Biochemist: The target is a 4-oxalocrotonate tautomerase-like domain-containing protein from Pseudomonadota: MPIIVCNTRAGLDVDIKRKIAKAITIAVNETIKSPLEIISVVFNDLASESSYVGGEPGADTLIMCNIRAGRSDDAKLTLVKKVSAIFSDYAGISEDRIETGLLEFNPKFIIRGGRQLPDPPYA

The starting nanobody is: AVQLQASGGGFVQPGGSLRLSCAASGFKFSIYTMGWFRQAPGKEREFVSAIGGILGETYYADSVKGRFTISRDNSKNTVYLQMNSLRAEDTATYYCAASWRIHFTAGAYDYWGQGTQVTVSS

The predicted pose of the binder on its target:
Amino acid sequence: MPIIVCNTRAGLDVDIKRKIAKAITIAVNETIKSPLEIISVVFNDLASESSYVGGEPGADTLIMCNIRAGRSDDAKLTLVKKVSAIFSDYAGISEDRIETGLLEFNPKFIIRGGRQLPDPPYA
Amino acid sequence: AVQLQASGGGFVQPGGSLRLSCAASGFKFSIYTMGWFRQAPGKEREFVSAIGGILGETYYADSVKGRFTISRDNSKNTVYLQMNSLRAEDTATYYCAASWRIHFTAGAYDYWGQGTQVTVSS
């Protein structure tokens, strides 16, 4: 953790996904100081029947930034704003069609490699 | 306060070279796109080059491609424009700018420097 989950109907090519994943990884490292090797980026390619807005078929891209608790509000806001911009820039999708949120986890309830994670670096 | 300080302009003969610098402060330089724009008297400000903060990807207007090279040094919060094979039509005030996004129009840039004059004449 961090784990950044991108749910999208955009039908992105592998090369675009690689660029977005690299850019998001660097942005997470720069904004909340997580080590590069523990940052995950996941793409869920959604079928047309798998996304609804306002109860109707429709597709915004929905991005969830899952992080350990303990960072400043400024760092968290910078992160979600930059992730949204990165996805928009490389996917060629207007930010009007992207929603990015952030969820914090208590570090003691995260297991990686069979071990609890420590408190995150301050940012 | 955000500041962008462009320097390195001057007078040069056609075929000559100049290197522009733009020192930045007051924002997280490493995640911003940095751009160079230019404006000749009586003309609209036009895109010259940009470099992404995250991946360092470079972009060039067709008129300068192959002659100009943009680079950045995040440790010095500085972006550079190496201008080679200069032509009379490169004469303009050169402005550095910073954008949250990767973009090629002046209206999409958030912060602007005061500019530095480049004059190419025989």

Structural biologist: All the structures and binding outcomes we discuss are computed predictions, not measurements.

Biochemist: Numbering each chain sequentially, is the nanobody's p.Ile31Tyr variant likely to gain or lose affinity?

Structural biologist: It is likely to lose a great deal. Ile31, in CDR1, rests against the target's Glu30 and Lys82, and its backbone hydrogen-bonds to that lysine. The tyrosine candidate has no reliable modelled placement, so I can only infer that the ring is too bulky.

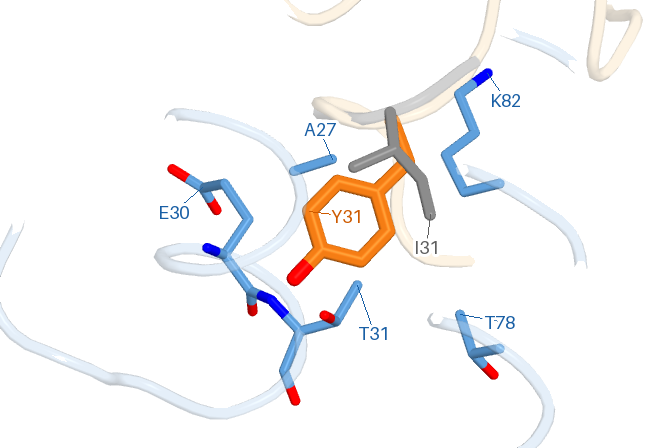
The p.Ile31Tyr mutation overlaid on the earlier pose, with the old side chain gray, the new one orange, and target residues including Glu30 and Lys82 blue. These views use one predicted model apiece and draw its polar contacts as dashes; the text counts only contacts that most of the models share.

Biochemist: Hypothetically, would p.Arg101Ser make binding worse or better?

Structural biologist: Far worse, by prediction. Arg101, in CDR3, forms salt bridges with the target's Asp89 and Glu95, hydrogen-bonds to Ser88 and lies against Ala85 and Asp89. No dependable complex emerges with serine, which presumably lacks the necessary reach and charge.

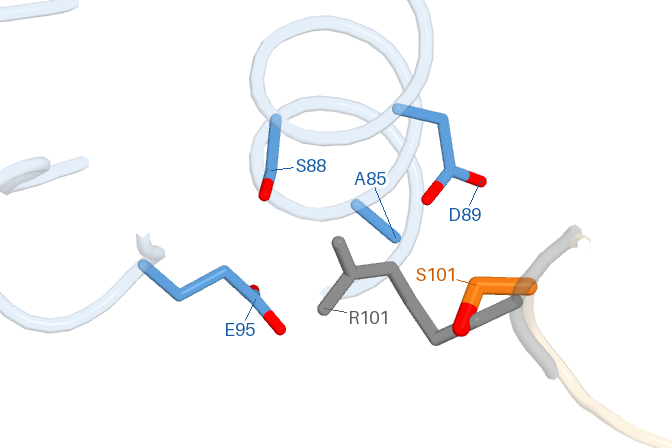
The p.Arg101Ser mutation on the earlier pose, with target Ser88, Asp89 and Glu95.

Biochemist: Is p.Leu55Tyr expected to increase affinity?

Structural biologist: No, a large decrease is expected. Leu55, in CDR2, nestles against the target's Lys22, Ala23 and Tyr90. Tyrosine's contacts are uncertain, but its long, rigid ring may not fit between these helical residues.

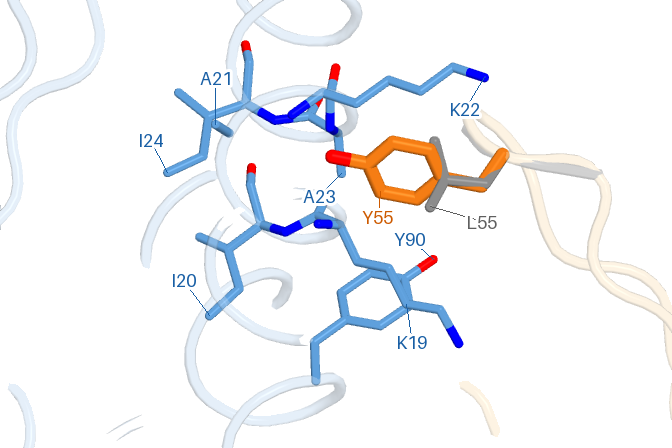
The p.Leu55Tyr mutation on the earlier pose, with target Lys22, Ala23 and Tyr90.

Biochemist: Is the nanobody a worse binder than the incumbent, our best design so far, after p.Ile54Val?

Structural biologist: Yes, it is predicted to bind much worse. Ile54, in CDR2, covers a largely nonpolar patch formed by the target's Ala23, Ile26, Ala27 and Lys82. Valine is only one carbon smaller, yet this candidate cannot be placed with confidence, suggesting that the patch needs a close fit.

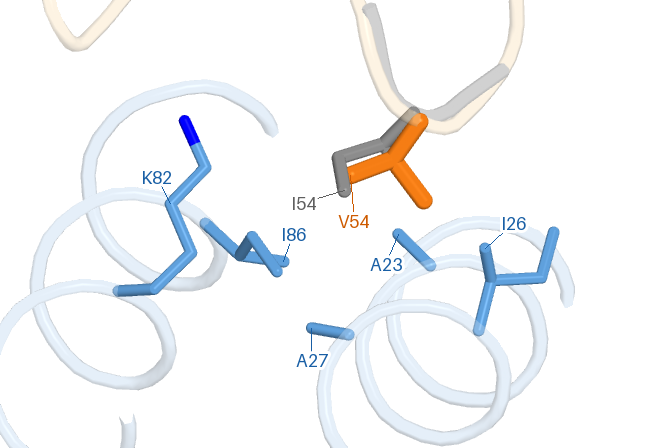
The p.Ile54Val mutation on the earlier pose, with target Ala23, Ile26, Ala27 and Lys82.

Biochemist: Would p.Ile102Arg count as affinity-maturing?

Structural biologist: No, it sharply erodes predicted affinity. Ile102, in CDR3, leans on the target's Tyr90 while its backbone hydrogen-bonds to Asp89. The arginine complex is unresolved. Despite the nearby acid, a flexible, charged side chain probably substitutes poorly for compact hydrophobic packing.

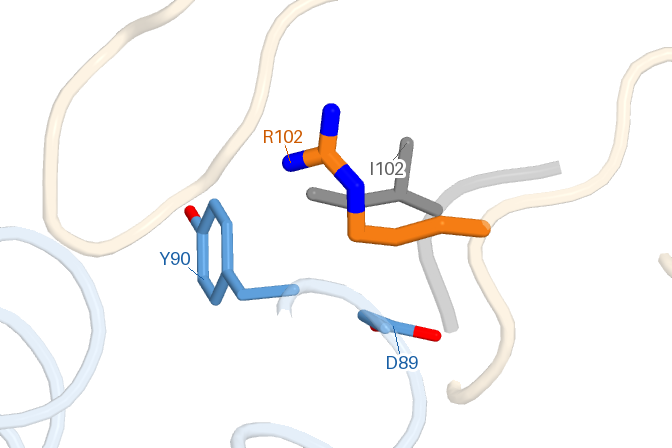
The p.Ile102Arg mutation on the earlier pose, with target Asp89 and Tyr90.

Biochemist: What happens to affinity when p.Arg101Lys is introduced?

Structural biologist: Computed affinity falls steeply, with no convincing bound arrangement. Lysine keeps the positive charge, so charge alone seems insufficient. Arginine's broad guanidinium group can donate hydrogen bonds in several directions, which may let it engage the target's Ser88, Asp89 and Glu95 together.

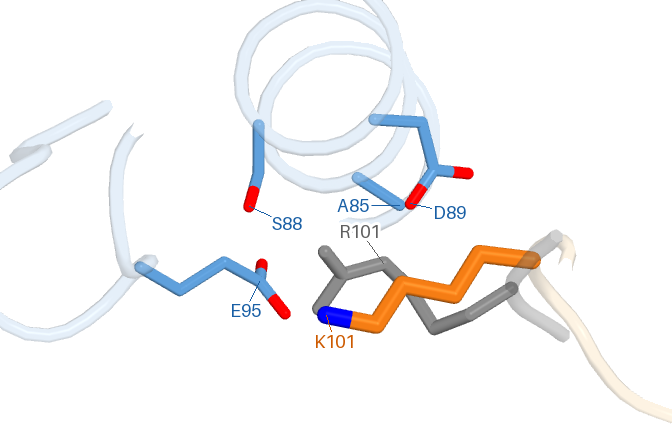
The p.Arg101Lys mutation on the earlier pose, with target Ser88, Asp89 and Glu95.

Biochemist: Is the p.Trp100Val candidate likely to gain or lose affinity?

Structural biologist: Likely to lose it heavily. Trp100, in CDR3, lies across the target's Lys81, Lys82 and Ala85, with a backbone hydrogen bond to Lys82. Lysine's hydrocarbon stem offers a good surface for a broad ring. Valine probably covers too little of it, though its own contacts are uncertain.

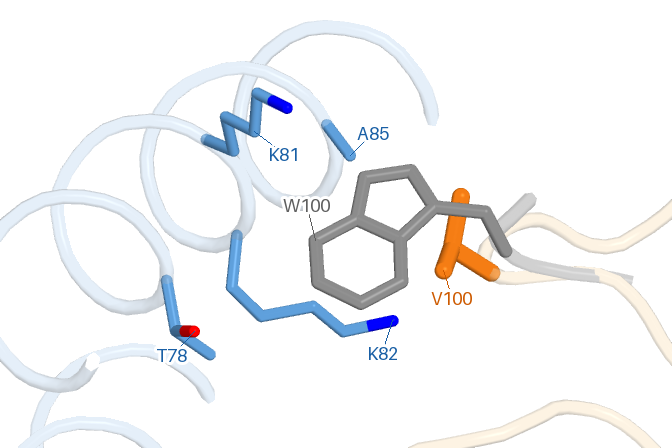
The p.Trp100Val mutation on the earlier pose, with target Lys81, Lys82 and Ala85.

Biochemist: Would p.Ile54Trp make this a worse binder or a better one?

Structural biologist: Much worse in the predictions, with no trustworthy structure. Tryptophan probably crowds the target's Ala23, Ile26 and Ala27, where isoleucine fits. Since valine also loses, shape appears to matter beyond hydrophobicity.

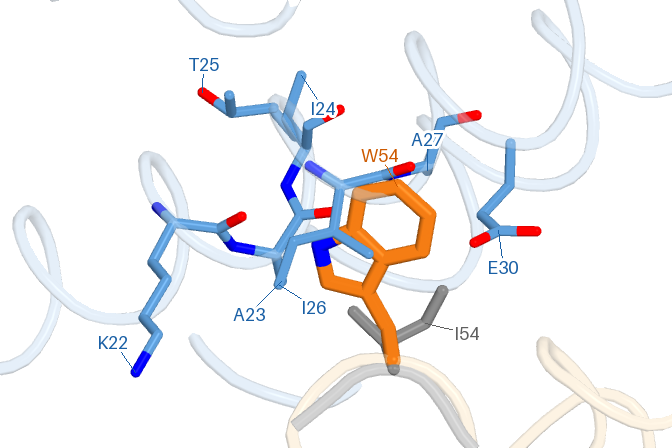
The p.Ile54Trp mutation on the earlier pose, with target Ala23, Ile26 and Ala27.

Biochemist: Should we expect p.Ile31Ser to increase affinity?

Structural biologist: No, a large drop is expected. Serine could in principle keep the backbone bond to the target's Lys82, but no reliable complex shows it. Small and polar, it likely gives up isoleucine's packing against Glu30 and Lys82.

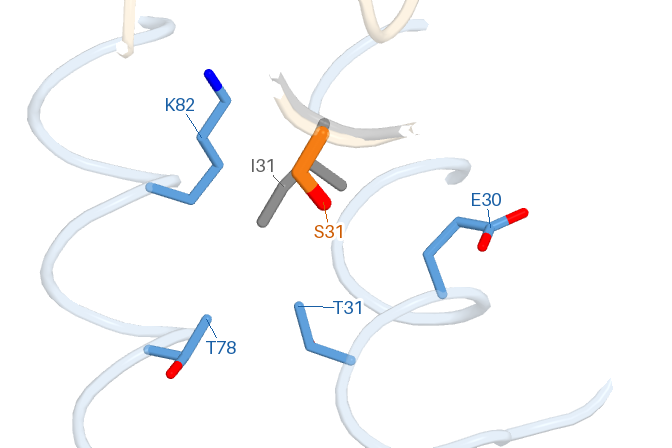
The p.Ile31Ser mutation on the earlier pose, with target Glu30, Thr31 and Lys82.

Biochemist: Does p.Trp100Asp leave the nanobody binding worse than the incumbent?

Structural biologist: Yes, far worse as modelled, and its placement is unclear. An acid might seem suited to the target's Lys81 and Lys82, but any attraction apparently cannot replace tryptophan's broad packing surface.

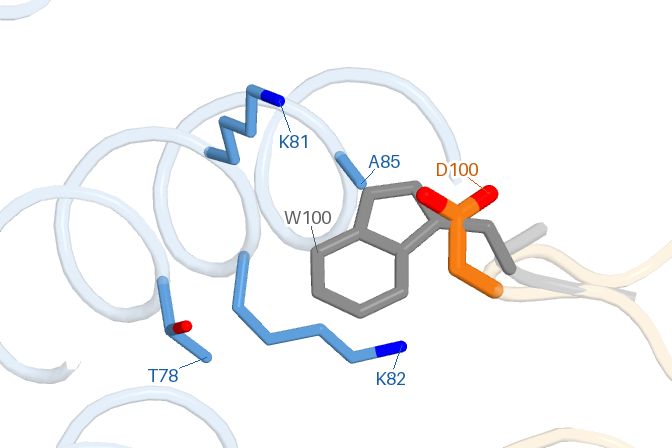
The p.Trp100Asp mutation on the earlier pose, with target Lys81, Lys82 and Ala85.

Biochemist: Would you consider p.Arg101Tyr an affinity-maturing mutation?

Structural biologist: No, predicted affinity erodes badly, and no credible binding geometry appears. Tyrosine offers bulk and a hydroxyl but cannot form salt bridges with the target's Asp89 and Glu95. Alongside serine and lysine, it suggests that both arginine's charge and its shape matter.

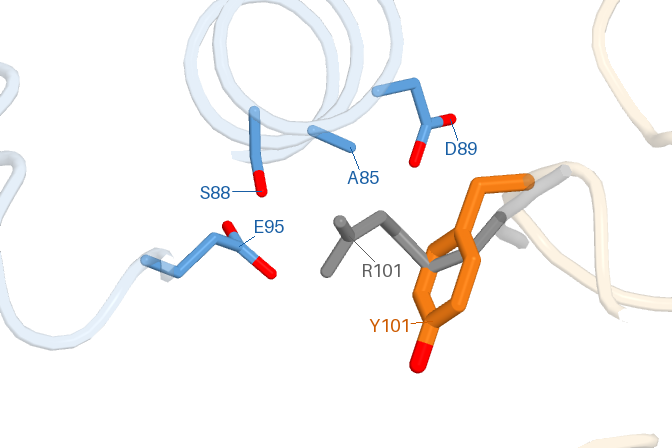
The p.Arg101Tyr mutation on the earlier pose, with target Ser88, Asp89 and Glu95.

Biochemist: How does affinity respond to p.Glu57Asp?

Structural biologist: Predicted affinity rises greatly, and this candidate becomes the incumbent. Glu57, in CDR2, forms a salt bridge with the target's Lys19 and both touches and hydrogen-bonds to Tyr90. Aspartate keeps the Tyr90 interactions but loses the bridge, so the contacts alone don't explain the gain. Perhaps the shorter side chain holds Tyr90 with less strain or less loss of freedom.

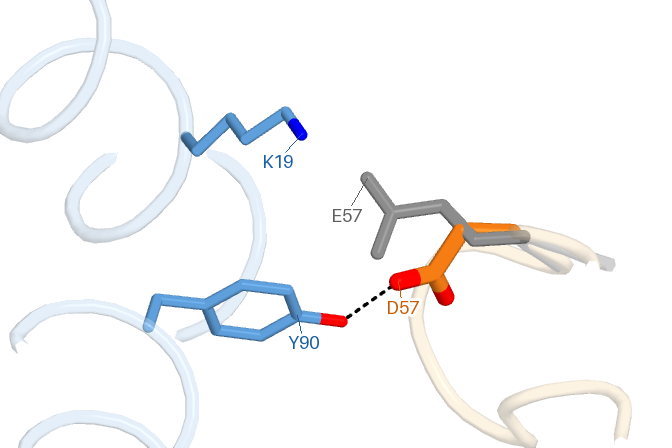
The p.Glu57Asp mutation, with target Lys19 and Tyr90.

Biochemist: With Asp57 carried forward, is p.Trp100Gly likely to gain or lose affinity?

Structural biologist: A large loss is likely, and the modelled complex is unreliable. Glycine leaves no side chain to cover the target's Lys81, Lys82 and Ala85, and may loosen CDR3. As with valine and aspartate, the missing ring is the simplest explanation.

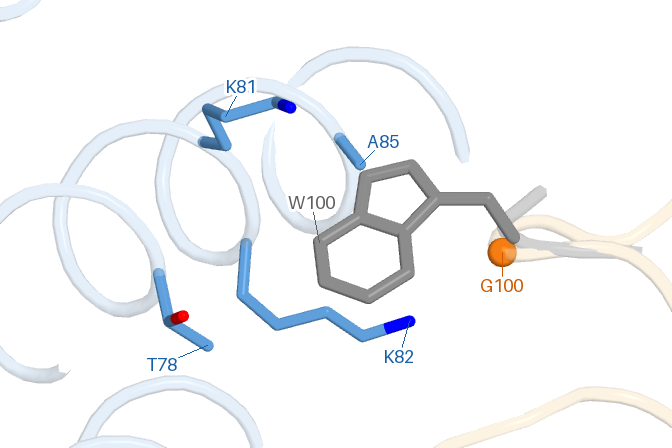
The p.Trp100Gly mutation on the earlier pose, with target Lys81, Lys82 and Ala85.

Biochemist: Hypothetically, is binding worse or better with p.Ile31Leu?

Structural biologist: Better, by prediction, so Leu31 joins Asp57 in a new incumbent. In the Asp57 design, Ile31 rests against the target's Lys82. Leucine meets the target's Thr31 instead and keeps the backbone hydrogen bond to Lys82. Elsewhere, the binder's Lys28 no longer sits near the target's like-charged Lys33, and the binder's Trp100 loses contact with Ala85. Similar bulk with different branching may fit better, and reduced repulsion may help, but I can't separate those effects.

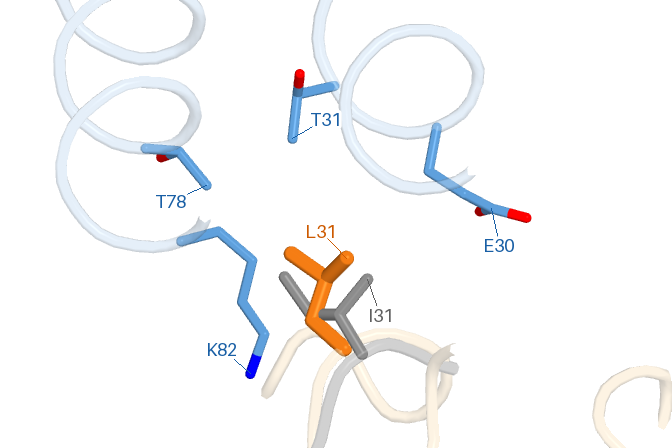
The p.Ile31Leu mutation, with target Glu30, Thr31 and Lys82.

Biochemist: On that background, is p.Asp57Gln expected to increase affinity?

Structural biologist: No, a large decrease is expected, so Asp57 stays. Aspartate touches and hydrogen-bonds to the target's Tyr90, whereas glutamine's contacts cannot be assigned reliably. Glutamine has glutamate's length without its charge, and both trail aspartate, suggesting that a short acid suits this spot.

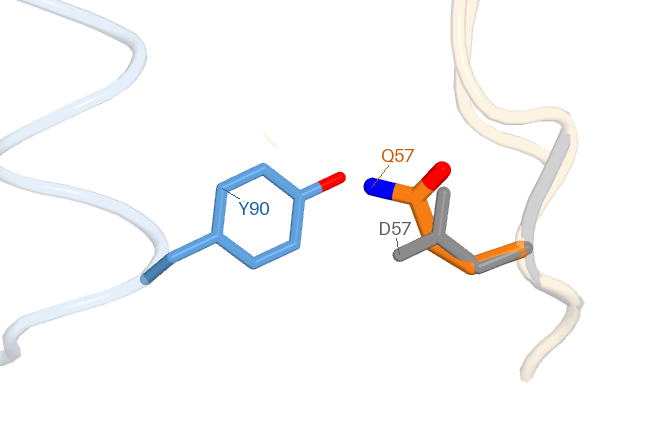
The p.Asp57Gln mutation on the earlier pose, with target Tyr90.

Biochemist: Which candidate ranks best overall?

Structural biologist: The one carrying p.Glu57Asp and p.Ile31Leu. It is predicted to bind far better than the start, and its interface is modelled with confidence.

Its sequence is: AVQLQASGGGFVQPGGSLRLSCAASGFKFSLYTMGWFRQAPGKEREFVSAIGGILGDTYYADSVKGRFTISRDNSKNTVYLQMNSLRAEDTATYYCAASWRIHFTAGAYDYWGQGTQVTVSS

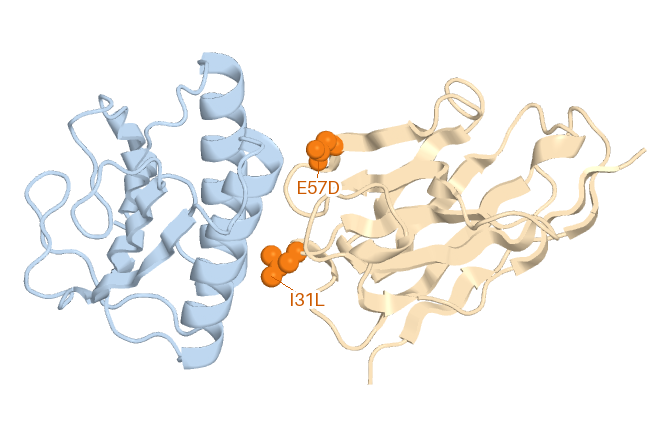
The whole final complex, with the target pale blue, the binder pale orange, and the changed side chains, Leu31 and Asp57, as orange spheres.

Biochemist: What does this target want from a binder?

Structural biologist: The predictions favor closely fitted hydrophobic side chains against its helices. The binder's Leu31 meets the target's Thr31, Ile54 covers the patch around the target's Ile26, and Leu55 and Ile102 both contact the target's Tyr90. Binder position 100 favors tryptophan's broad ring across the target's Lys81 and Lys82.

Among polar side chains, they favor arginine at binder position 101 for the target's Ser88, Asp89 and Glu95, and aspartate at 57 for Tyr90. In the final model, the binder's Ser30 also hydrogen-bonds to the target's Glu30, and the binder's Lys28 engages the target's Asp74 and Thr78, though no candidate tests either position.

They argue against much bulkier or smaller residues at 31, resizing Ile54, tyrosine at 55, a longer side chain at 57, shrinking Trp100, and arginine at 102. Arg101 is best left alone, since even lysine brings a large predicted loss.